Q: How does a binder grip a mostly helical surface where oily side chains lie among charged ones? It has to cover the first kind without stranding the second away from water. The target is a carrier domain-containing protein from Actinomycetes, and the binder to be mutated is a nanobody.

Target sequence: MSDTAAITTDEVKQRIRELLADLFGSDRFVSDVPDTVSLREAGLPSTALVSLLVAMEDAFGFEWDDDVEPEVLRSIESLAGHVVALRG

Starting nanobody: QLQLQESGPGLVKPSETLSLTCTVSGGSINEPGQYWGWIRQPPGKGLEWIGDISSDGNANYNPSLENRVTISVDTSKNQFSLKLSSVTAADTAVYYCARLRLEEEIGGSEFVRGQGTLVTVSS

Computed backbone of the complex, before any changes:
């Protein structure tokens, strides 16, 4: 446990899972997808990804860069890592 | 610079159809490789994806809403629209239109969202 309070990767991952559940109106999608698995390969439509990115800007208080690397957008883990890096 | 603006009635009666239009300026809705979508945020709740449509007319809808939703494009007006039928108080939300462009060769995503418009469903 860190003495300096910063949002952890696990906390961000949980919040991302909550955002996904809100987007689809159920937790069905999130419950079966591991943190490291590609969201696109797990069945997230490209345009639902847009909705998740919008929700993350609102929830975490940042704006996505226009040219963000596709590796950042791949999985719950990569998305969470980006958020933690912005807040670190 | 691409801009999106939602328009439509701010008040809709229960059981009627919610109808919104998004006007696109600073770019053309007819360009390939783009998706035009609607999202909403009920008061005090998270964002919900409604659906989207490509410039060639292929639409994708959130399964929780798909039997009530139609998204369409009017290329002559540079607009796309949302119709949500049989509304209830649960459909009260701020509605946003949005554009996504995926660029696999460049390795990035481009995203633009409108300012949002509140639609209240009330008798």
């Amino acid at each position: 446990m860190s003495d300096t309070a910063a949002i952890t990767t696990d906390e961000v991952k949980q919040r991302i899972r909550e955002l996904l559940a809100d987007l689809f109106g159920s937790d069905r999608f999130v419950s079966d997808v591991p943190d490291t698995v590609s969201l696109r390969e797990a069945g997230l439509p490209s345009t639902a990804l847009v909705s998740l990115l919008v929700a993350m800007e609102d929830a975490f208080g940042f704006e996505w860069d226009d040219d963000v690397e596709p590796e950042v957008l791949r999985s719950i883990e990569s998305l969470a890592g980006h958020v933690v890096a912005l807040r670190g | 610079q691409l801009q999106l603006q939602e328009s439509g009635p701010g008040l809709v009666k229960p059981s009627e159809t919610l109808s919104l239009t998004c006007t696109v300026s600073g770019g053309s809705i007819n360009e390939p490789g783009q998706y035009w979508g609607w999202i909403r945020q009920p008061p005090g709740k998270g964002l919900e994806w409604i659906g989207d449509i490509s410039s060639d007319g292929n639409a994708n809808y959130n399964p929780s809403l798909e039997n009530r939703v139609t998204i369409s494009v009017d290329t002559s007006k540079n607009q796309f629209s949302l119709k949500l039928s049989s509304v209830t108080a649960a459909d009260t939300a701020v509605y946003y239109c949005a554009r996504l462009r995926l660029e696999e060769e460049i390795g990035g995503s481009e995203f633009v969202r409108g300012q949002g418009t509140l639609v209240t469903v009330s008798s």

A: It must match both shape and charge. Every structure and change in binding discussed here is computed from a model of the interface, and none is measured.

Q: Would the G108→E variant, in the binder's CDR3 loop, bind the target more weakly than the starting design, or more strongly?

A: Probably neither; predicted binding is roughly equal. The starting design has no reliable placement on the target, and the new glutamate only grazes target P70, apparently too little to help. The start remains the running best.

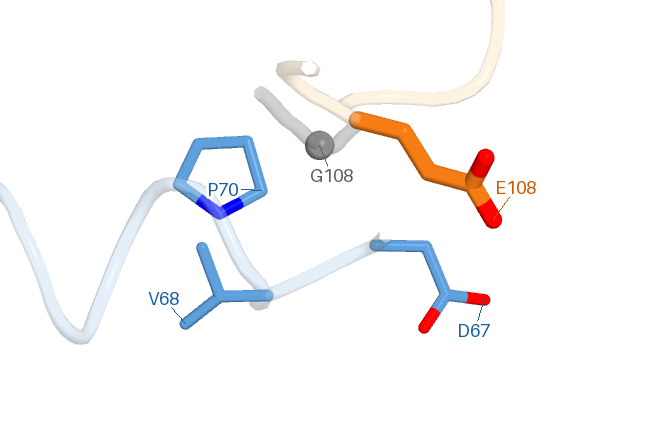
G108→E near target D67, V68 and P70, with the old side chain gray, the new one orange and target residues blue. Here and below, any dashes link polar atoms that lie close in one sampled model; a bond that most other predictions lack is treated as absent in the text.

Q: Is binding enhanced by E103→Y, also in CDR3?

A: Yes, it is predicted to be enhanced. Where the glutamate has no well-defined contacts, the tyrosine rests against target P70. Aromatic rings pair well with proline, and shedding a negative charge may also suit this acidic stretch of the target. This variant becomes the running best.

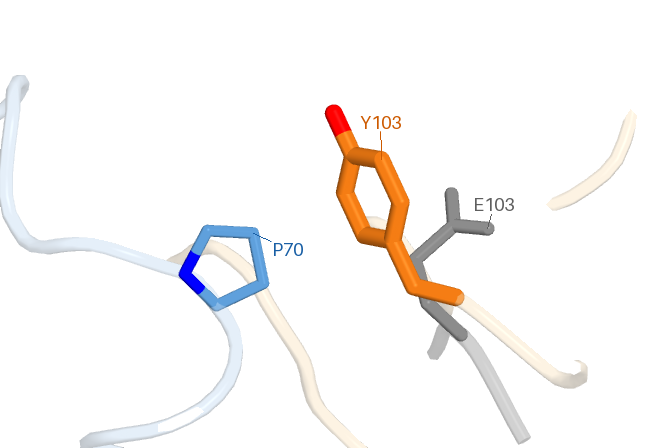
E103→Y beside target P70, with the old binder laid onto the new pose.

Q: Say what L100→W does to the interaction with the target.

A: It loosens the predicted interaction greatly. Binder L100, in CDR3, nestles against target S46, L49 and V50, whereas with tryptophan the binder has no convincing placement. The double ring is probably too large for that spot.

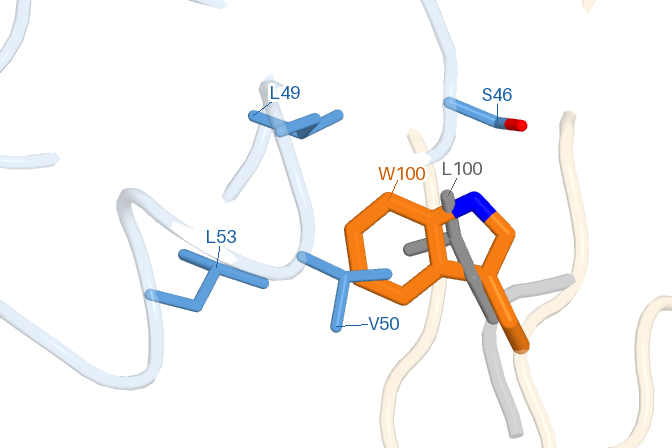
L100→W among target S46, L49, V50 and L53.

Q: Would the S109→A variant bind more weakly than the running best, or more strongly?

A: More strongly, the model predicts. Either residue at this CDR3 position makes a backbone-to-backbone hydrogen bond with target P70 and touches target L73. Elsewhere, binder R113 gains a salt bridge to target E63. Removing a hydroxyl beside a leucine may help, though the unchanged local contacts cannot confirm that. S109→A is carried forward with E103→Y.

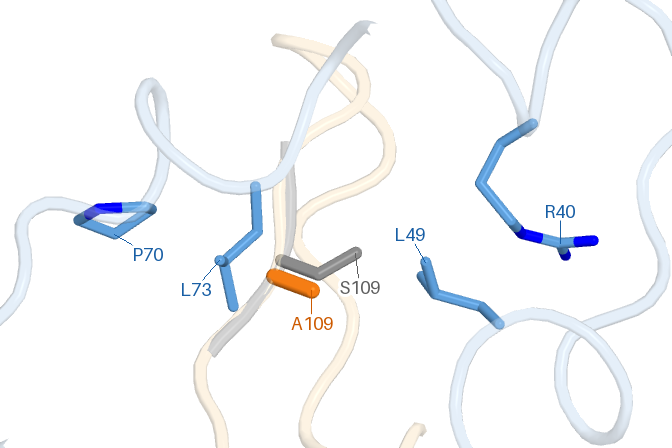
S109→A with target R40, L49, P70 and L73.

Q: Does L102→D, in CDR3, enhance binding?

A: No, predicted binding is essentially unaltered. Leucine lies against target R40, while aspartate forms a salt bridge with it, and binder A109 loses contact with target L73. The charge pairing may just offset the lost packing. The running best stays as it is.

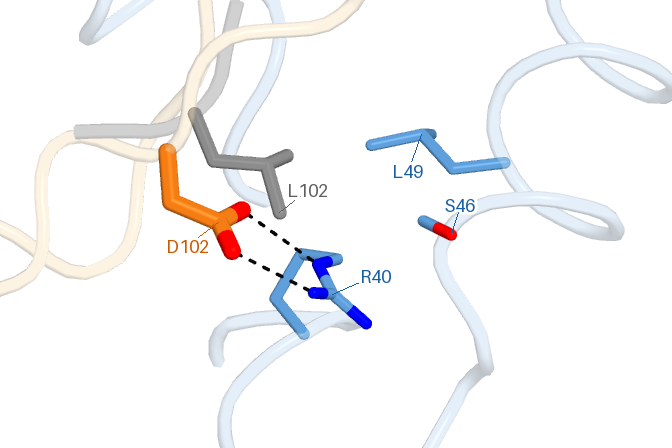
L102→D near target R40, S46 and L49.

Q: What does F111→L do to the interaction?

A: It loosens it, in the model. Binder F111, in CDR3, reaches both L53 and W64 of the target, but leucine keeps only L53. Binder E110 also comes away from target P70. This hydrophobic patch seems to need the reach of the aromatic ring.

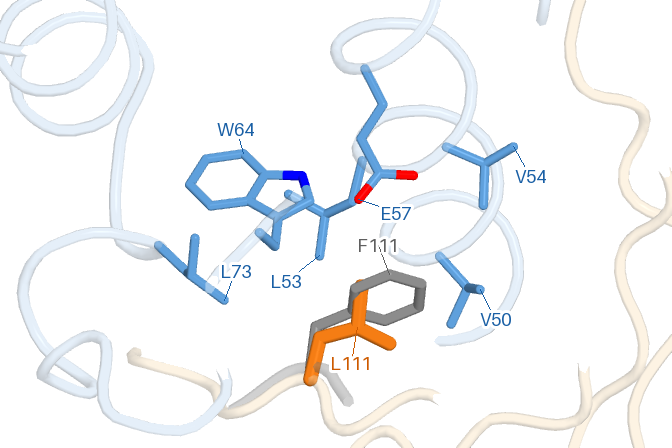
F111→L with target V50, L53, V54, E57, W64 and L73.

Q: Would G108→D make binding weaker or stronger?

A: Weaker, by prediction. Glycine only brushes target P70 and R74. Aspartate contacts target P70 and E71 and forms a salt bridge with R74, but brings its negative charge close to that of E71. Binder E104 gains a salt bridge to target R40, yet binder I106 leaves target E71 and binder G107 loses its backbone hydrogen bond to target S38. Repulsion and a disturbed loop plausibly outweigh the new bridges.

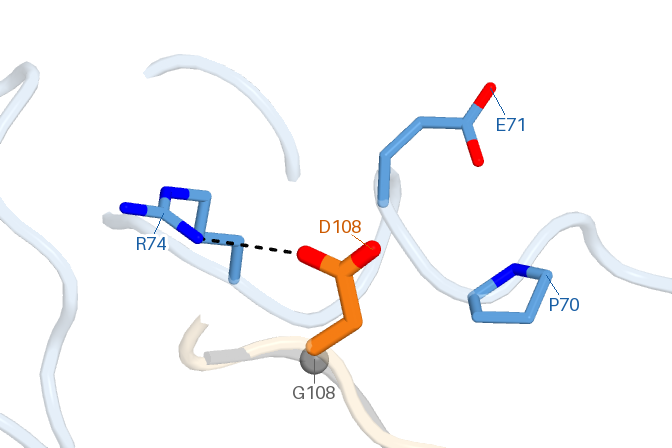
G108→D beside target P70, E71 and R74.

Q: Is binding enhanced by the neighboring mutation G107→S?

A: No, it is expected to diminish. The glycine's backbone hydrogen bond to target S38 gives way to a hydrogen bond with target E41 and packing against target E41 and R74. The original backbone arrangement, which glycine may adopt more easily, appears to be worth more than these replacements.

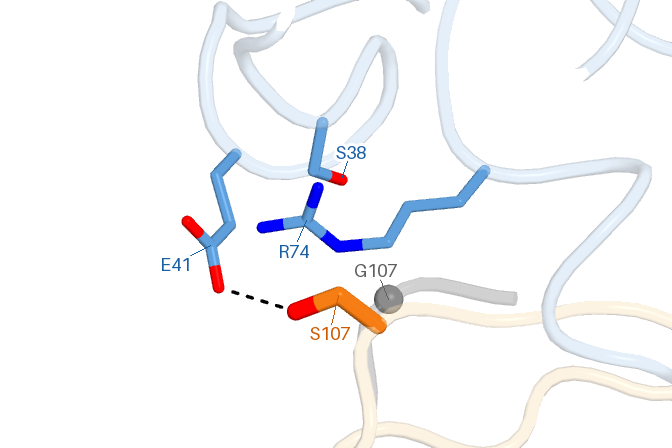
G107→S with target S38, E41 and R74.

Q: Say what A109→Q + F111→I does to the interaction.

A: It loosens the modelled interaction sharply. In the running best, binder A109 meets target P70 and L73, and binder F111 meets target L53 and W64. The variant cannot be placed with confidence. Crowding at the first position or loss of the ring at the second could be responsible, but their effects cannot be separated.

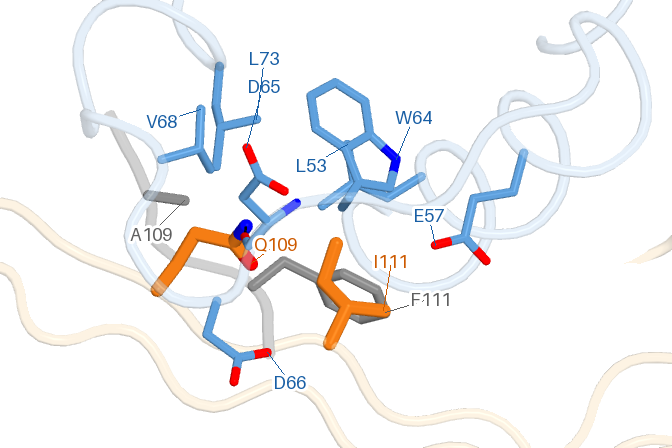
A109→Q + F111→I with target residues including L53, W64 and L73.

Q: Would D52→A + A109→L bind more weakly than the running best, or more strongly?

A: Far more weakly, the model suggests. Binder D52, in CDR2, only skims target T47, while binder A109 sits against target L73 with its backbone bonded to target P70. With both mutated, no dependable binding mode emerges. Leucine may be too bulky beside that backbone bond, though losing the aspartate could matter too.

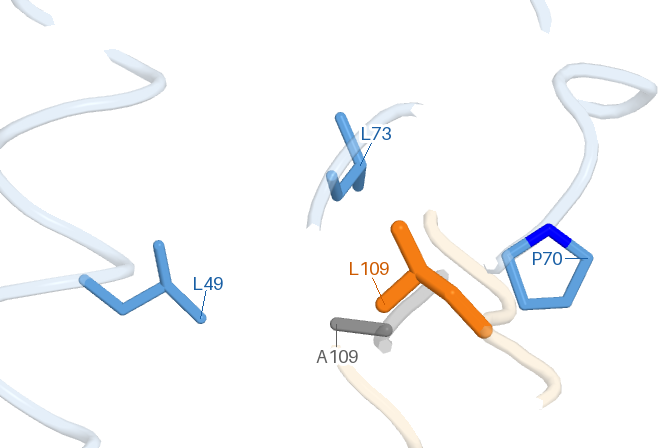
A109→L near target L49, P70 and L73, with the variant laid onto the earlier design's pose.

Q: Is binding enhanced by the L100→V variant?

A: No, predicted binding is diminished. Valine keeps target V50 but no longer reaches target S46 or L49. New contacts, from binder W49 to target S51 and a salt bridge from binder E104 to target R40, do not compensate. Since tryptophan also fares poorly, leucine's intermediate size seems to fit.

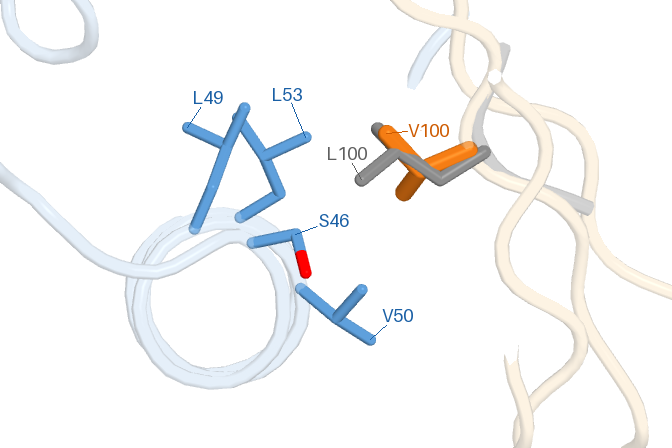
L100→V among target S46, L49, V50 and L53.

Q: What does N58→I + G108→A do to the interaction?

A: It is predicted to loosen it. Binder position 58, in CDR2, has no persistent target contact with either side chain. Alanine at 108 turns glycine's light touch on target P70 into packing, and binder E104 pairs with target R40, but binder I106 loses target E71, as it does with G108→D. A side chain at 108 may unsettle the bound loop, although N58→I could share the blame.

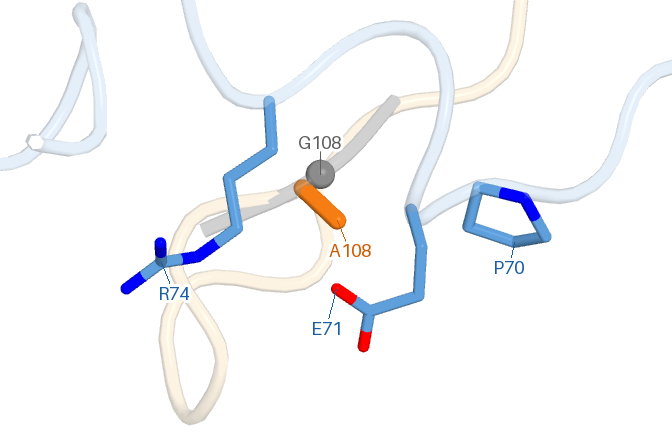
G108→A beside target P70, E71 and R74.

Q: Would L102→D + E104→P, both in CDR3, make binding weaker or stronger?

A: Stronger, by prediction. Aspartate again replaces leucine's packing against target R40 with a salt bridge, and binder A109 again loses target L73. Proline lightly touches target E41, where the glutamate has no lasting contact, and binder Y35 in CDR1 gains a hydrogen bond to target R40. Because L102→D alone makes little difference, the proline appears to matter, either by itself or with the aspartate, perhaps by stiffening the loop. Both mutations join the running best.

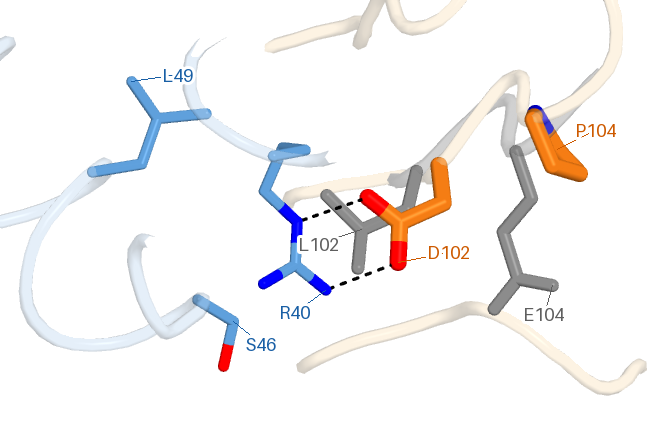
L102→D + E104→P with target R40, S46 and L49.

Q: Does G107→W + A109→Y enhance binding?

A: No, computed binding is greatly diminished. Tryptophan lies against target S38, E41 and R74 but lacks glycine's backbone hydrogen bond to S38. Tyrosine keeps the backbone bond to target P70 and adds contact with target L49 and L73. Meanwhile, binder Y35 loses its bond to target R40, and binder E110 leaves target P70. One or both large rings may gain their contacts by displacing the rest of the interface.

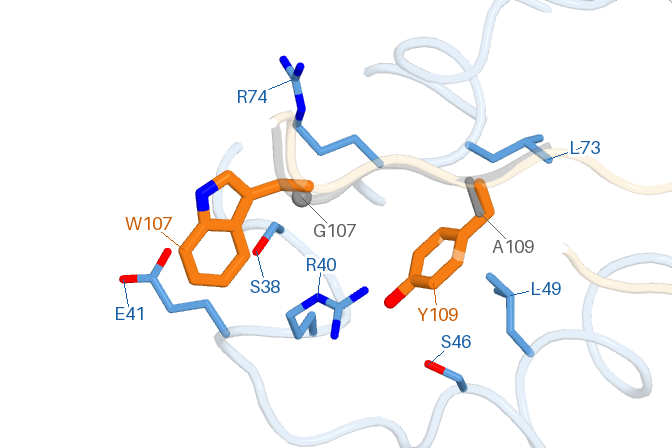
G107→W + A109→Y with target residues including S38, E41, L49, L73 and R74.

Q: Say what D102→Y does to the interaction.

A: It loosens the predicted interaction. Tyrosine spreads over target R40, S46 and L49, but the salt bridge to R40 disappears, along with binder Y35's hydrogen bond to it. With binder P104 in place, polar pairing with this arginine seems more valuable than broader packing.

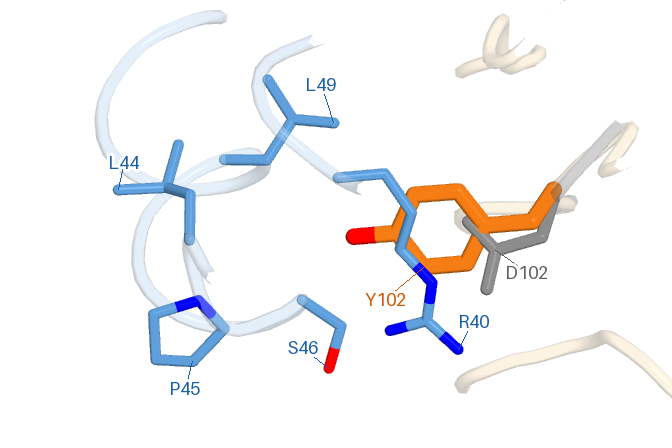
D102→Y near target R40, L44, P45, S46 and L49.

Q: Would D102→Y + I106→Y bind more weakly than the running best, or more strongly?

A: Much more weakly, in the model. Binder Y102 makes the same trade as before, again costing binder Y35 its hydrogen bond. At CDR3 position 106, tyrosine retains isoleucine's contact with target P70 and backbone hydrogen bond to target R74, but loses target E71. Binder A109 regains target L73. The drop exceeds that of D102→Y alone, so I106→Y probably adds harm, perhaps by fitting less snugly.

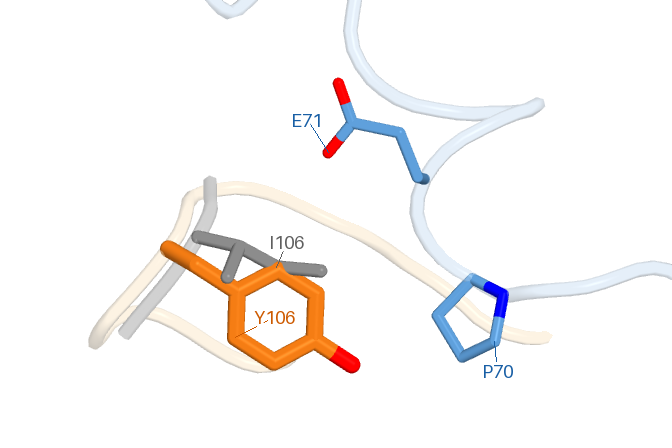
I106→Y beside target P70 and E71.

Q: Which design is best overall?

A: The one carrying L102→D + E103→Y + E104→P + S109→A. It is predicted to bind far better than the start, with moderate confidence in its modelled interface.

Its sequence: QLQLQESGPGLVKPSETLSLTCTVSGGSINEPGQYWGWIRQPPGKGLEWIGDISSDGNANYNPSLENRVTISVDTSKNQFSLKLSSVTAADTAVYYCARLRDYPEIGGAEFVRGQGTLVTVSS

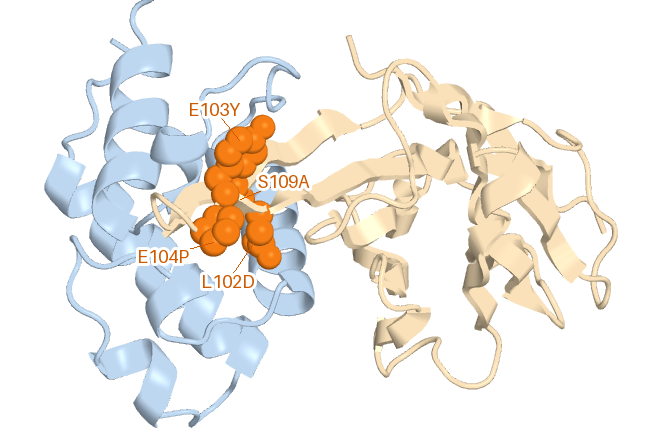
The whole final complex, with the target pale blue, the binder pale orange and side chains that differ from the start as orange spheres.

Q: What does this target want from a binder?

A: The predictions favor a CDR3 that gathers around target P70, using aromatic Y103, branched I106, E110 and the backbone of A109. They favor fitted hydrophobic side chains: binder L100 against target L49 and V50, and binder F111 across target L53 and W64. The binder's framework residues I39, L47 and W49 extend that cover over target V50 and V54. Among the charges, target R40 pairs with binder D102 and Y35 when the loop carries P104, and binder R113 bridges target E57 and E63.

They also favor keeping the binder's glycines at 107 and 108 and its alanine at 109, although larger replacements for that alanine appear only alongside other mutations. What they discourage is resizing binder L100, removing the ring of F111, putting tyrosine at 102, alone or with another at 106, and adding contacts at the expense of the loop's backbone hydrogen bond to target S38.